Side-chain chemistry of a minibinder against a PhzF family protein

A site that mixes hydrocarbon with charged side chains asks a binder to cover the former without leaving the latter stripped of water and unpaired. Such a site, formed by a helix, a strand and nearby loops, lay on the target, a phenazine biosynthesis protein of the PhzF family from Enterobacteriaceae. All structures here were predicted, and the binding outcomes were computed from them rather than measured.

Target sequence: MKPQVYHVDAFTSQPFRGNSAGVVFPADNLSEAQMQLIARELGHSETAFLLHSDDSDVRIRYFTPTVEAPICGHATVAAHYVRAKVLGLGNCTVWQTSLAGKHRVTIEKHNDDYRISLEQGTPGFEPPLEGETRAAIINALHLTEDDILQGLPIQVATTGHSKVMIPLKPEVDIDALSPDLAALTAISKQIGCNGFFPFQIRPCKNETDGRMFSPAIGIVGKIR

Starting 88-residue minibinder: MEFSKRIVPLSDDPREYIVSVELEDGRKAVFLSSGLEILSGVEFSEDELDAIDEFLSEIADLSDEELYKLQIKYMRKAYKEMGKDFHA

Folding the sequences together gives this model.
Amino acid sequence: MKPQVYHVDAFTSQPFRGNSAGVVFPADNLSEAQMQLIARELGHSETAFLLHSDDSDVRIRYFTPTVEAPICGHATVAAHYVRAKVLGLGNCTVWQTSLAGKHRVTIEKHNDDYRISLEQGTPGFEPPLEGETRAAIINALHLTEDDILQGLPIQVATTGHSKVMIPLKPEVDIDALSPDLAALTAISKQIGCNGFFPFQIRPCKNETDGRMFSPAIGIVGKIR
Amino acid sequence: MEFSKRIVPLSDDPREYIVSVELEDGRKAVFLSSGLEILSGVEFSEDELDAIDEFLSEIADLSDEELYKLQIKYMRKAYKEMGKDFHA
């Protein structure tokens, strides 16, 4: 399919507050230099370039007239609107990949029009941490293996910032944790993460509680 | 009325491109190689449209080799203006 270029006004029912967006679909045969220069020539806020993806429904690259951006909300809406119209989509949920990670996008068809909603990304997970690294994390929390919820890994998760997820048994007093912050800082440098998130799952409510520990020092109380 | 040759390729085929046109007052439009306008909301006078059509026709009449050379020339110029190195 030959590349097509679209100009989309992302106005809602409230005029004068929308941003225009360029959309190029398909863009698989364009170099990065071509994408940047097409965005420059279109000249407004952002241009979205829709590419093939092996592990999501579509890959999108975003360019301002001068630089690549990781993601852009209004350009994402424009891109999926164009994609939905060109492909003749019905109501569905699709996954996109960009420099900002994976995001779920909800497509709602209304006659010949579409409502597009960009959702927060699903966390990425690295392989479980094992051996000395696992032990060092547990020791830095002043816990033992008996405190760790069986059947769940200790692993890095990314939802914007990478953090080590540590599932604790319900019997652990998570509010009383007083970790060795120097040790956590050293481990975070060694493995390349931004912090540590011990958490509990409350069995009777299927809810999650957690505290955030990071090298930049952030303690997040109950999450919910 | 004269226009700069701002031509960016859309593929390996030098016949697939966009052309941007900027008037002296800052109004801008972008066209596909077919002549189809991509940007909307800009109005041009009949004299302006005639000049644009003549310019687009001149570009379309160039050989593939001449088109390719102009595209590379413009991409190098545009990248230099952004402070970046370009390799064709």
């Amino acid at each position: 399919m030959k590349p097509q270029v679209y100009h989309v006004d992302a106005f809602t029912s409230q005029p004068f507050r929308g941003n225009s967006a360029g959309v190029v679909f398909p863009a698989d045969n364009l170099s990065e230099a071509q994408m940047q220069l097409i965005a420059r020539e279109l000249g407004h806020s952002e241009t979205a370039f829709l590419l093939h993806s092996d592990d999501s429904d579509v890959r999108i690259r975003y360019f301002t007239p001068t630089v690549e951006a990781p993601i852009c909300g209004h350009a994402t809406v424009a891109a999926h609107y164009v994609r939905a119209k060109v492909l003749g989509l019905g109501n569905c949920t699709v996954w996109q990949t960009s420099l900002a990670g994976k995001h779920r996008v909800t497509i709602e068809k209304h006659n010949d029009d579409y409502r597009i909603s960009l959702e927060q990304g699903t966390p990425g997970f690295e392989p479980p941490l094992e051996g000395e690294t696992r032990a060092a994390i547990i020791n830095a929390l002043h816990l033992t293996e008996d405190d760790i919820l069986q059947g769940l890994p200790i692993q890095v998760a990314t939802t914007g910032h990478s953090k080590v997820m540590i599932p604790l048994k319900p019997e652990v007093d998570i509010d009383a944790l007083s970790p060795d912050l120097a040790a956590l800082t050293a481990i975070s440098k060694q493995i390349g993460c931004n912090g540590f998130f011990p958490f509990q799952i409350r069995p009777c409510k299927n809810e999650t509680d957690g505290r955030m520990f990071s090298p930049a020092i952030g303690i997040v109380g109950k999450i919910r | 009325m004269e226009f700069s040759k701002r031509i960016v390729p859309l593929s390996d085929d030098p016949r697939e491109y966009i052309v941007s046109v900027e008037l002296e007052d800052g109004r801008k439009a972008v066209f596909l190689s077919s002549g189809l306008e991509i940007l909307s909301g800009v109005e041009f006078s009949e004299d302006e449209l005639d000049a644009i059509d003549e310019f687009l026709s001149e570009i379309a009449d160039l050989s593939d080799e001449e088109l390719y050379k102009l595209q590379i020339k413009y991409m190098r110029k545009a990248y230099k203006e952004m402070g970046k190195d370009f390799h064709a």

Each variant was made from, and compared with, the best design so far, called the baseline. Mutated positions belong to the binder, and the partners they touched belong to the target.

The first variant combined Ile18→Val, Leu39→Ala and Glu81→Gly. Ile18 and Leu39, on the second and fourth strands, had touched target Ile38 and Glu41, and target His7, respectively, while Glu81 in the second helix formed a salt bridge with Arg40. The predicted effect was to weaken binding greatly. No reliable placement emerged, plausibly because two hydrophobic side chains shrank as a charge pair vanished.

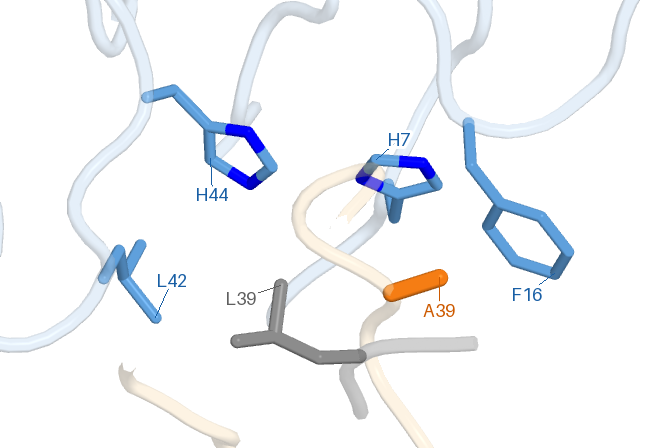
Leu39→Ala near target His7, Leu42 and His44, with the old side chain gray, the new one orange and target residues blue. Throughout, dashed lines are the polar contacts of just the one model drawn; a bond that most other predictions lack is treated as absent in the text.

Met75→Ala, Ala78→Gln and Met82→Tyr altered the second helix, where Met75 had met target Leu37, Met82 had met Arg40, and Ala78 had grazed both. Swapping them in left a much weaker predicted binder. Its position was uncertain, and the redistributed bulk may have spoiled the fit between the helices.

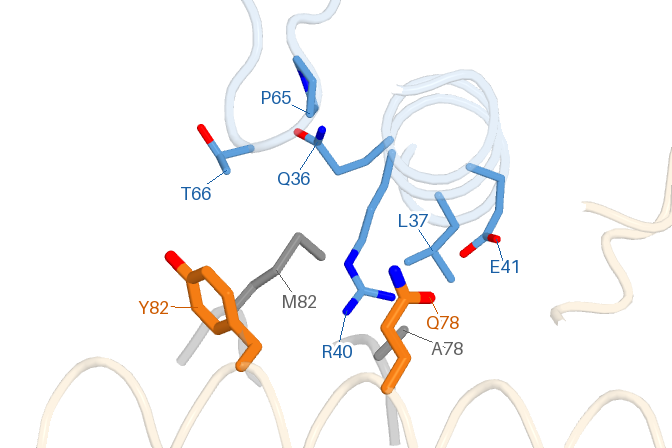
Met82→Tyr and Ala78→Gln, overlaid on the baseline pose, near target Leu37 and Arg40.

Val8→Ile and Pro9→Leu, in the first strand, accompanied Lys28→Ser in the third. Val8 had rested against target Leu37 and Glu41, the Pro9 backbone had hydrogen-bonded to Gln34, and Lys28 to the Glu41 backbone. With these mutations, the modelled grip was far worse. No dependable complex showed which change mattered.

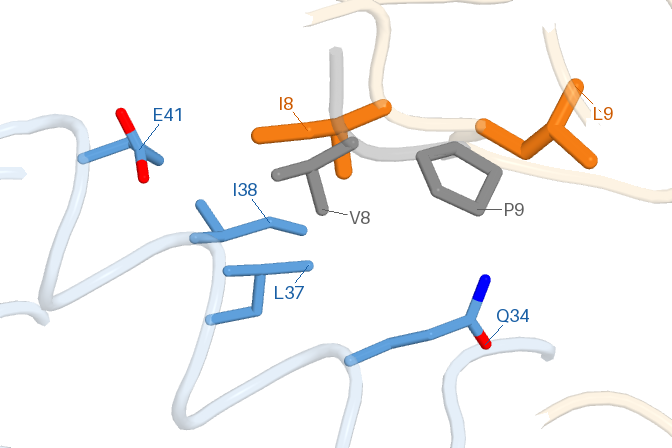
Val8→Ile and Pro9→Leu near target Gln34, Leu37 and Glu41.

Lys28→Arg and Ala78→Lys changed the hydrogen-bond donor to the target Glu41 backbone and the alanine skirting Leu37 and Arg40. Carrying both, the binder was predicted to bind worse than the baseline. Its placement was unresolved, though a long, positive side chain near target Arg40 could have caused crowding or repulsion.

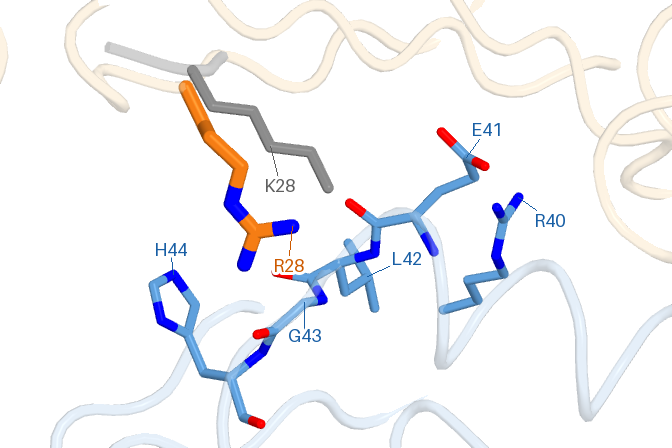
Lys28→Arg, overlaid on the baseline pose, near target Arg40 and Glu41.

Leu32→Asn, Ile38→Val and Leu39→Tyr came next. Leu32, in the third strand, had lacked a steady partner, while binder Ile38 and Leu39 had touched target Val5 and His7, respectively. The computed effect was to strengthen binding greatly, and this variant became the baseline. Val38 and Tyr39 kept those partners, Asn32 brushed target Gln4, and the binder shifted. Binder Glu16, Ala78 and Lys84 gained target Pro3, Leu37 and Ala33, respectively, while Ile18 left target Ile38 and Glu41, and Lys28 lost its hydrogen bond. Tyrosine's ring may have suited the flat histidine, but no mutation was tested alone.

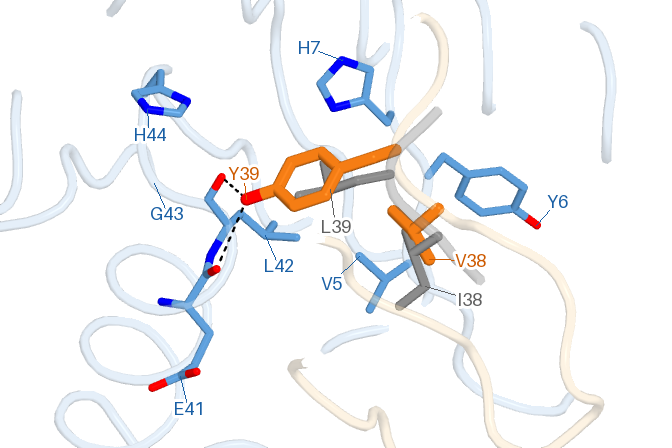
Leu39→Tyr and Ile38→Val near target Val5, His7 and His44.

Ser20→Lys, Val30→Met and Tyr74→His followed. Ser20, in the second strand, had hydrogen-bonded to target Glu41, and Tyr74, in the second helix, to both Arg40 and Glu41; third-strand Val30 had touched Leu42. Introducing them left a far weaker binder in the prediction. It had no trustworthy pose, perhaps because the polar partners of Glu41 changed in reach.

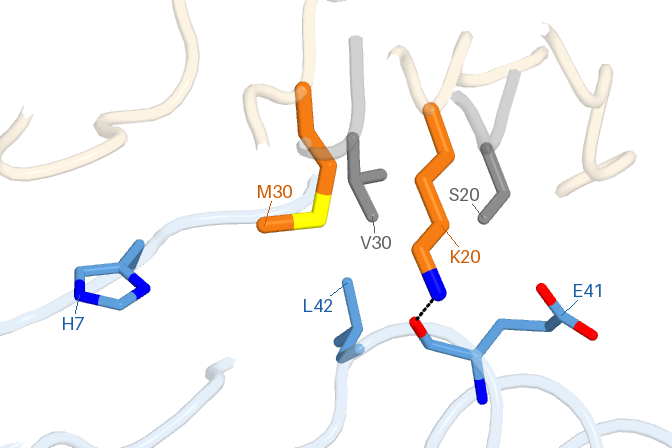
Val30→Met and Ser20→Lys near target Glu41 and Leu42.

Ile18→Met and Tyr79→Ser replaced an isoleucine now touching target Val5 and a second-helix ring lying against Ala33 and Leu37. With this pair, the predicted grip was much worse. Met18 additionally reached target Ile38 and Leu42, but Ser79 made no steady contact, and binder contacts with Pro3 were lost. Uncovering the target helix probably outweighed the gains.

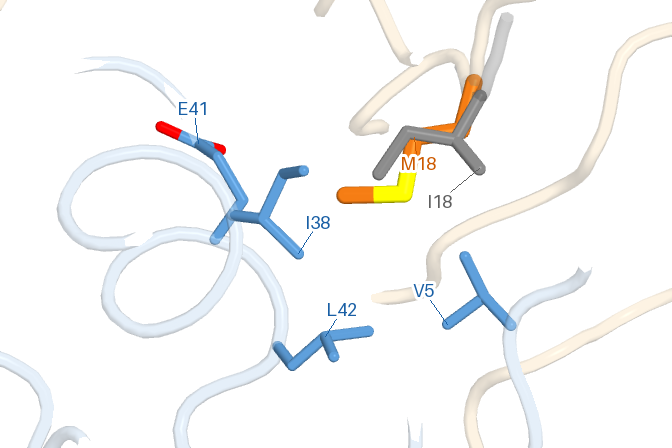
Ile18→Met near target Val5, Ile38 and Leu42.

Tyr39→Thr, Tyr74→Asn and Tyr79→Leu exchanged the rings that had met, in turn, target His7, the Arg40 and Glu41 pair, and the Ala33 and Leu37 patch. Carrying these, the binder was computed to bind far worse than the baseline. Thr39 only grazed target Leu42, Asn74 had no lasting partner, and Leu79 retained just Ala33. The smaller side chains apparently could not span the same gaps.

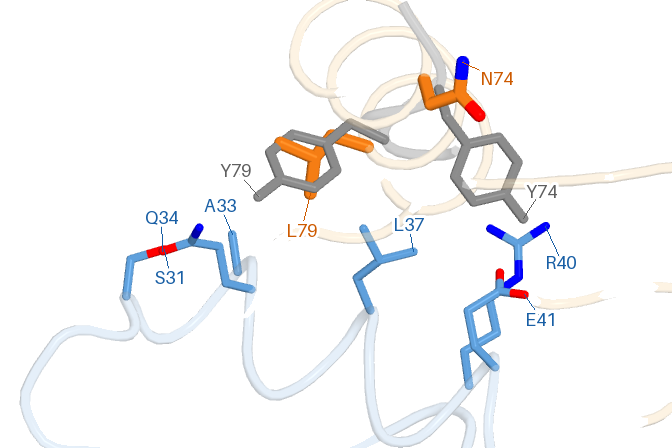
Tyr79→Leu and Tyr74→Asn near target Ala33, Leu37, Arg40 and Glu41.

Ile18→Leu and Tyr79→Phe revisited the strand contact with target Val5 and the ring on Ala33 and Leu37. Their predicted effect was to weaken binding. Leu18 kept Val5, whereas Phe79 touched Ala33 and Gln36 instead of Leu37. Binder Leu10 and Glu16 both lost target Pro3, suggesting that even these conservative changes had reseated the interface.

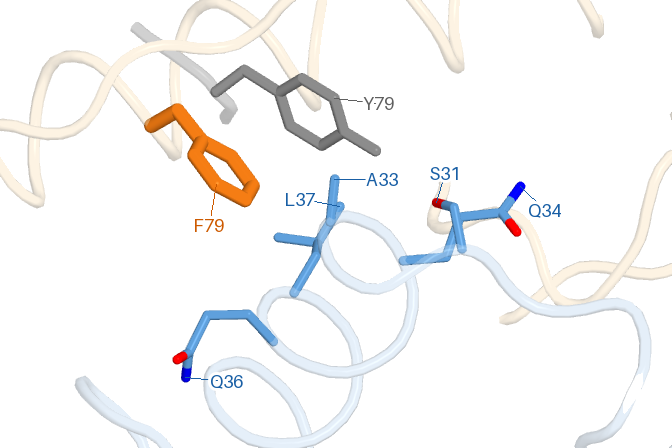
Tyr79→Phe near target Ala33, Gln36 and Leu37.

Glu16→Phe was then paired with Tyr79→Phe. Glu16, in a loop, had lain against target Lys2 and Pro3, and Tyr79 against Ala33 and Leu37. Swapping in both gave a stronger predicted binder, which became the baseline. Phe16 kept both partners, and Phe79 added Gln34 to the tyrosine's pair. A ring at position 16 may have covered the proline and the lysine's hydrocarbon stem better. Since Phe79 also appeared in the preceding variant, the accompanying mutations evidently mattered.

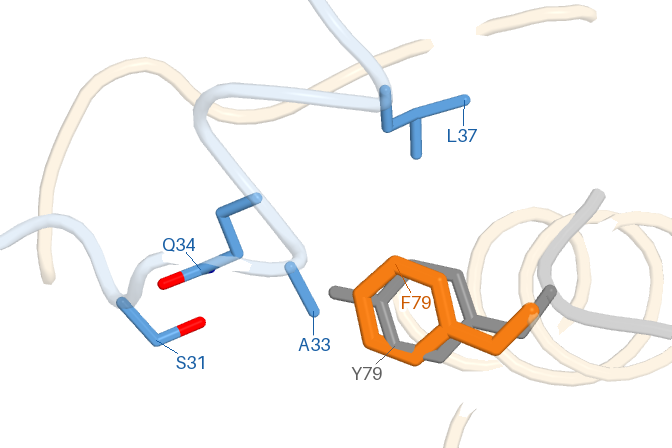
Tyr79→Phe near target Ala33, Gln34 and Leu37.

Phe79→Leu and Lys84→Leu altered the ring on target Ala33, Gln34 and Leu37 and a loop lysine touching Ala33 and Gln36. With two leucines, the modelled grip was far worse. Leu79 kept only Ala33 and Leu84 only Gln36, so reduced coverage of the helix was a likely cause.

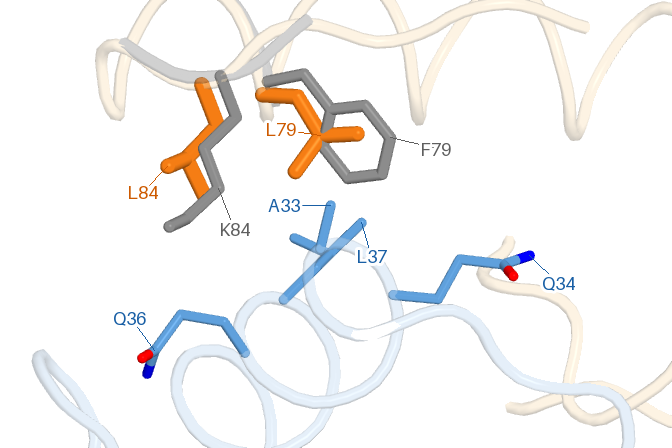
Phe79→Leu and Lys84→Leu near target Ala33, Gln36 and Leu37.

Asp12→Asn and Val38→Gln changed a loop residue in glancing contact with target Asn29 and the valine against Val5. Carrying them, the binder was expected to bind about as well as the baseline, which was retained. Asn12 settled against Asn29 and Gln38 had no steady partner, while binder Tyr39 left His7 to touch Val5 and hydrogen-bond to its backbone. Gains and losses seemingly cancelled.

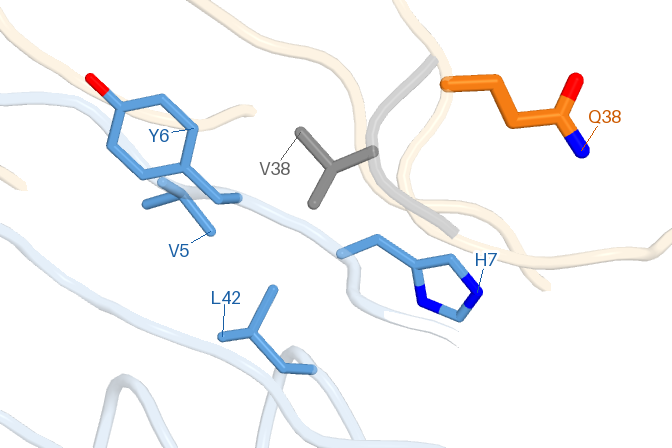
Val38→Gln near target Val5 and His7.

Leu10→Arg and Ser20→Asp replaced a loop leucine nestled among target Pro3, Gln4, Val5 and Ile38 and the serine bonded to Glu41. The predicted effect was to weaken binding sharply. No convincing pose resulted, possibly because one new charge faced a largely nonpolar patch and the other a like charge.

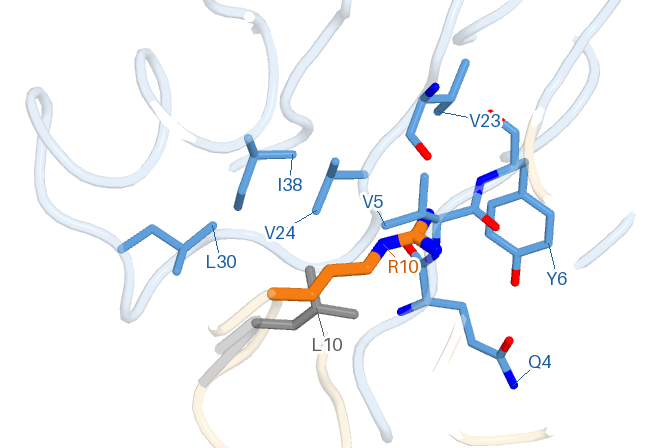
Leu10→Arg, overlaid on the baseline pose, near target Gln4, Val5 and Ile38.

Val8→Met and Ala78→Trp enlarged two residues touching target Leu37, with Val8 also meeting Glu41. The exchange left a weaker predicted binder. Both kept their partners and Met8 added target Ile38, but binder Leu10 lost that residue and Tyr74 lost its hydrogen bonds to Arg40 and Glu41. The added bulk probably displaced useful neighbours.

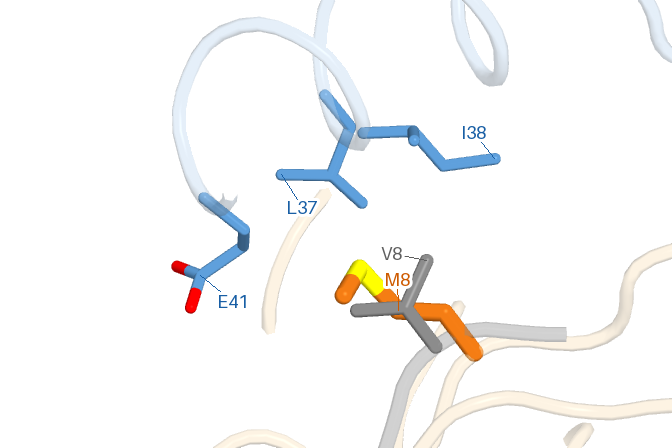
Val8→Met near target Leu37, Ile38 and Glu41.

Phe16→Ile, Ser20→Lys and Met82→Tyr came together. Phe16 had touched target Lys2 and Pro3, Ser20 had bonded to Glu41, and Met82 had spanned Gln36, Leu37 and Arg40. With these changes, the computed grip was much worse. Ile16 kept its partners and Lys20 formed a salt bridge with Glu41, but Tyr82 lacked the Gln36 contact. Binder Val8 also left Leu37 and Glu41, and Tyr74 lost its bond to Arg40. The new charge pair apparently could not repay the disruption around it.

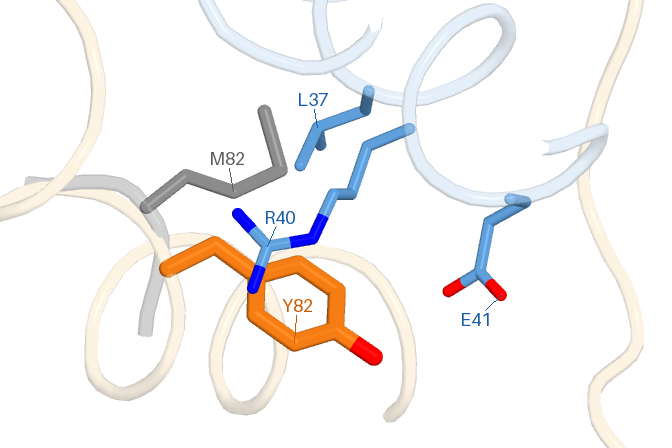
Met82→Tyr near target Leu37 and Arg40, with the old binder overlaid on the new pose.

Tyr74→Asn, Ala78→Leu and Phe79→Ile reshaped the second helix. Tyr74 had bonded to target Arg40 and Glu41, Ala78 had touched Leu37, and Phe79 had covered Ala33, Gln34 and Leu37. Carrying all three, the binder was predicted to bind far worse than the baseline. It could not be placed reliably, consistent with earlier setbacks when these rings were removed.

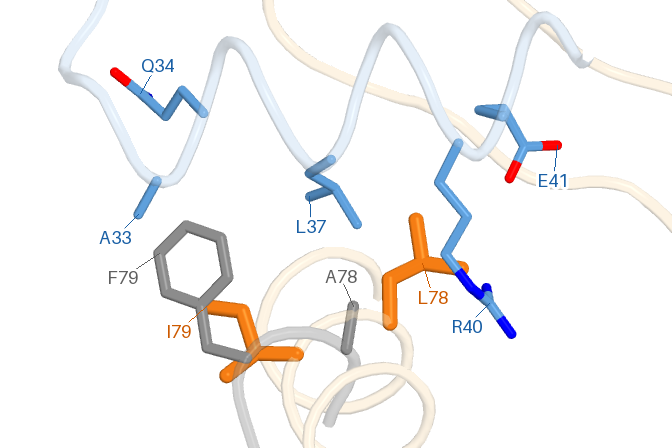
Phe79→Ile and Ala78→Leu near target Ala33, Gln34 and Leu37.

Leu10→His and Asp12→Leu changed the leucine against target Pro3, Gln4, Val5 and Ile38 and the aspartate brushing Asn29. Their modelled effect was to weaken binding greatly. The complex was poorly defined, perhaps because a polar residue again faced the nonpolar patch.

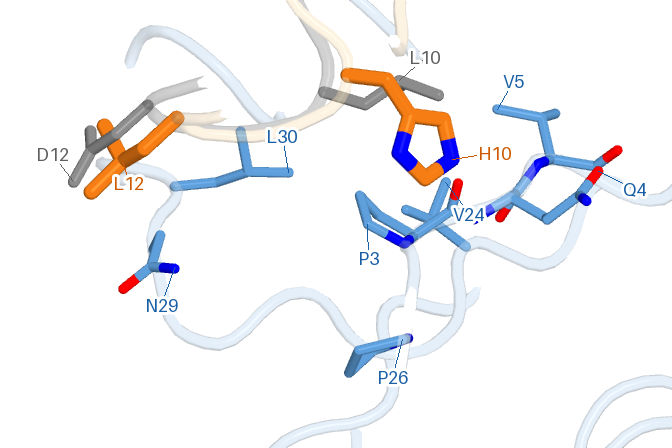
Leu10→His and Asp12→Leu, overlaid on the baseline pose, near target Pro3, Val5 and Asn29.

The best design overall carried Glu16→Phe, Leu32→Asn, Ile38→Val, Leu39→Tyr and Tyr79→Phe. It was predicted to bind far better than the starting design, with a confidently modelled interface.

Final sequence: MEFSKRIVPLSDDPRFYIVSVELEDGRKAVFNSSGLEVYSGVEFSEDELDAIDEFLSEIADLSDEELYKLQIKYMRKAFKEMGKDFHA

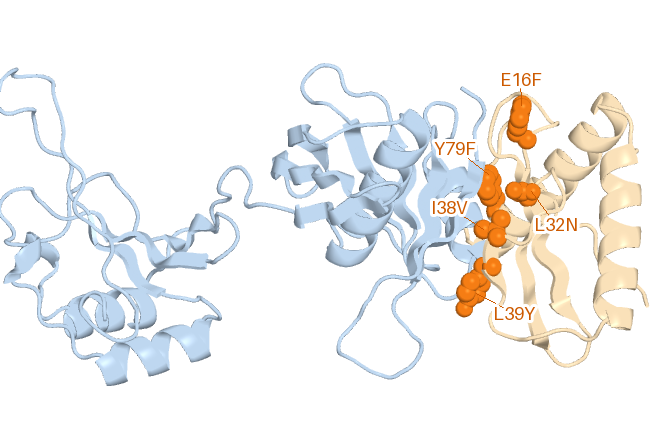
The final complex, with the target pale blue, the binder pale orange and side chains differing from the start as orange spheres.

Because mutations came in groups, preferences at single positions remained inferences. Along the target helix, the predictions favored an aromatic ring at binder position 79 over Ala33 and Leu37, with compact Val8 and Ala78 and flexible Met82 alongside. Target Arg40 and Glu41 were best met by hydrogen bonds from binder Tyr74, supported by Ser20 at Glu41 and by the Glu81 salt bridge at Arg40. Around the target's N-terminal segment, the predictions favored hydrophobic Leu10 and Ile18 near Val5, Phe16 over Lys2 and Pro3, and Tyr39 beside His7, while binder position 38 tolerated a polar residue in one pairing. They disfavored variants with polar side chains at position 10, charges at 20, extra bulk at 8, 78 or 82, or loss of the tyrosine at 74 or the ring at 79.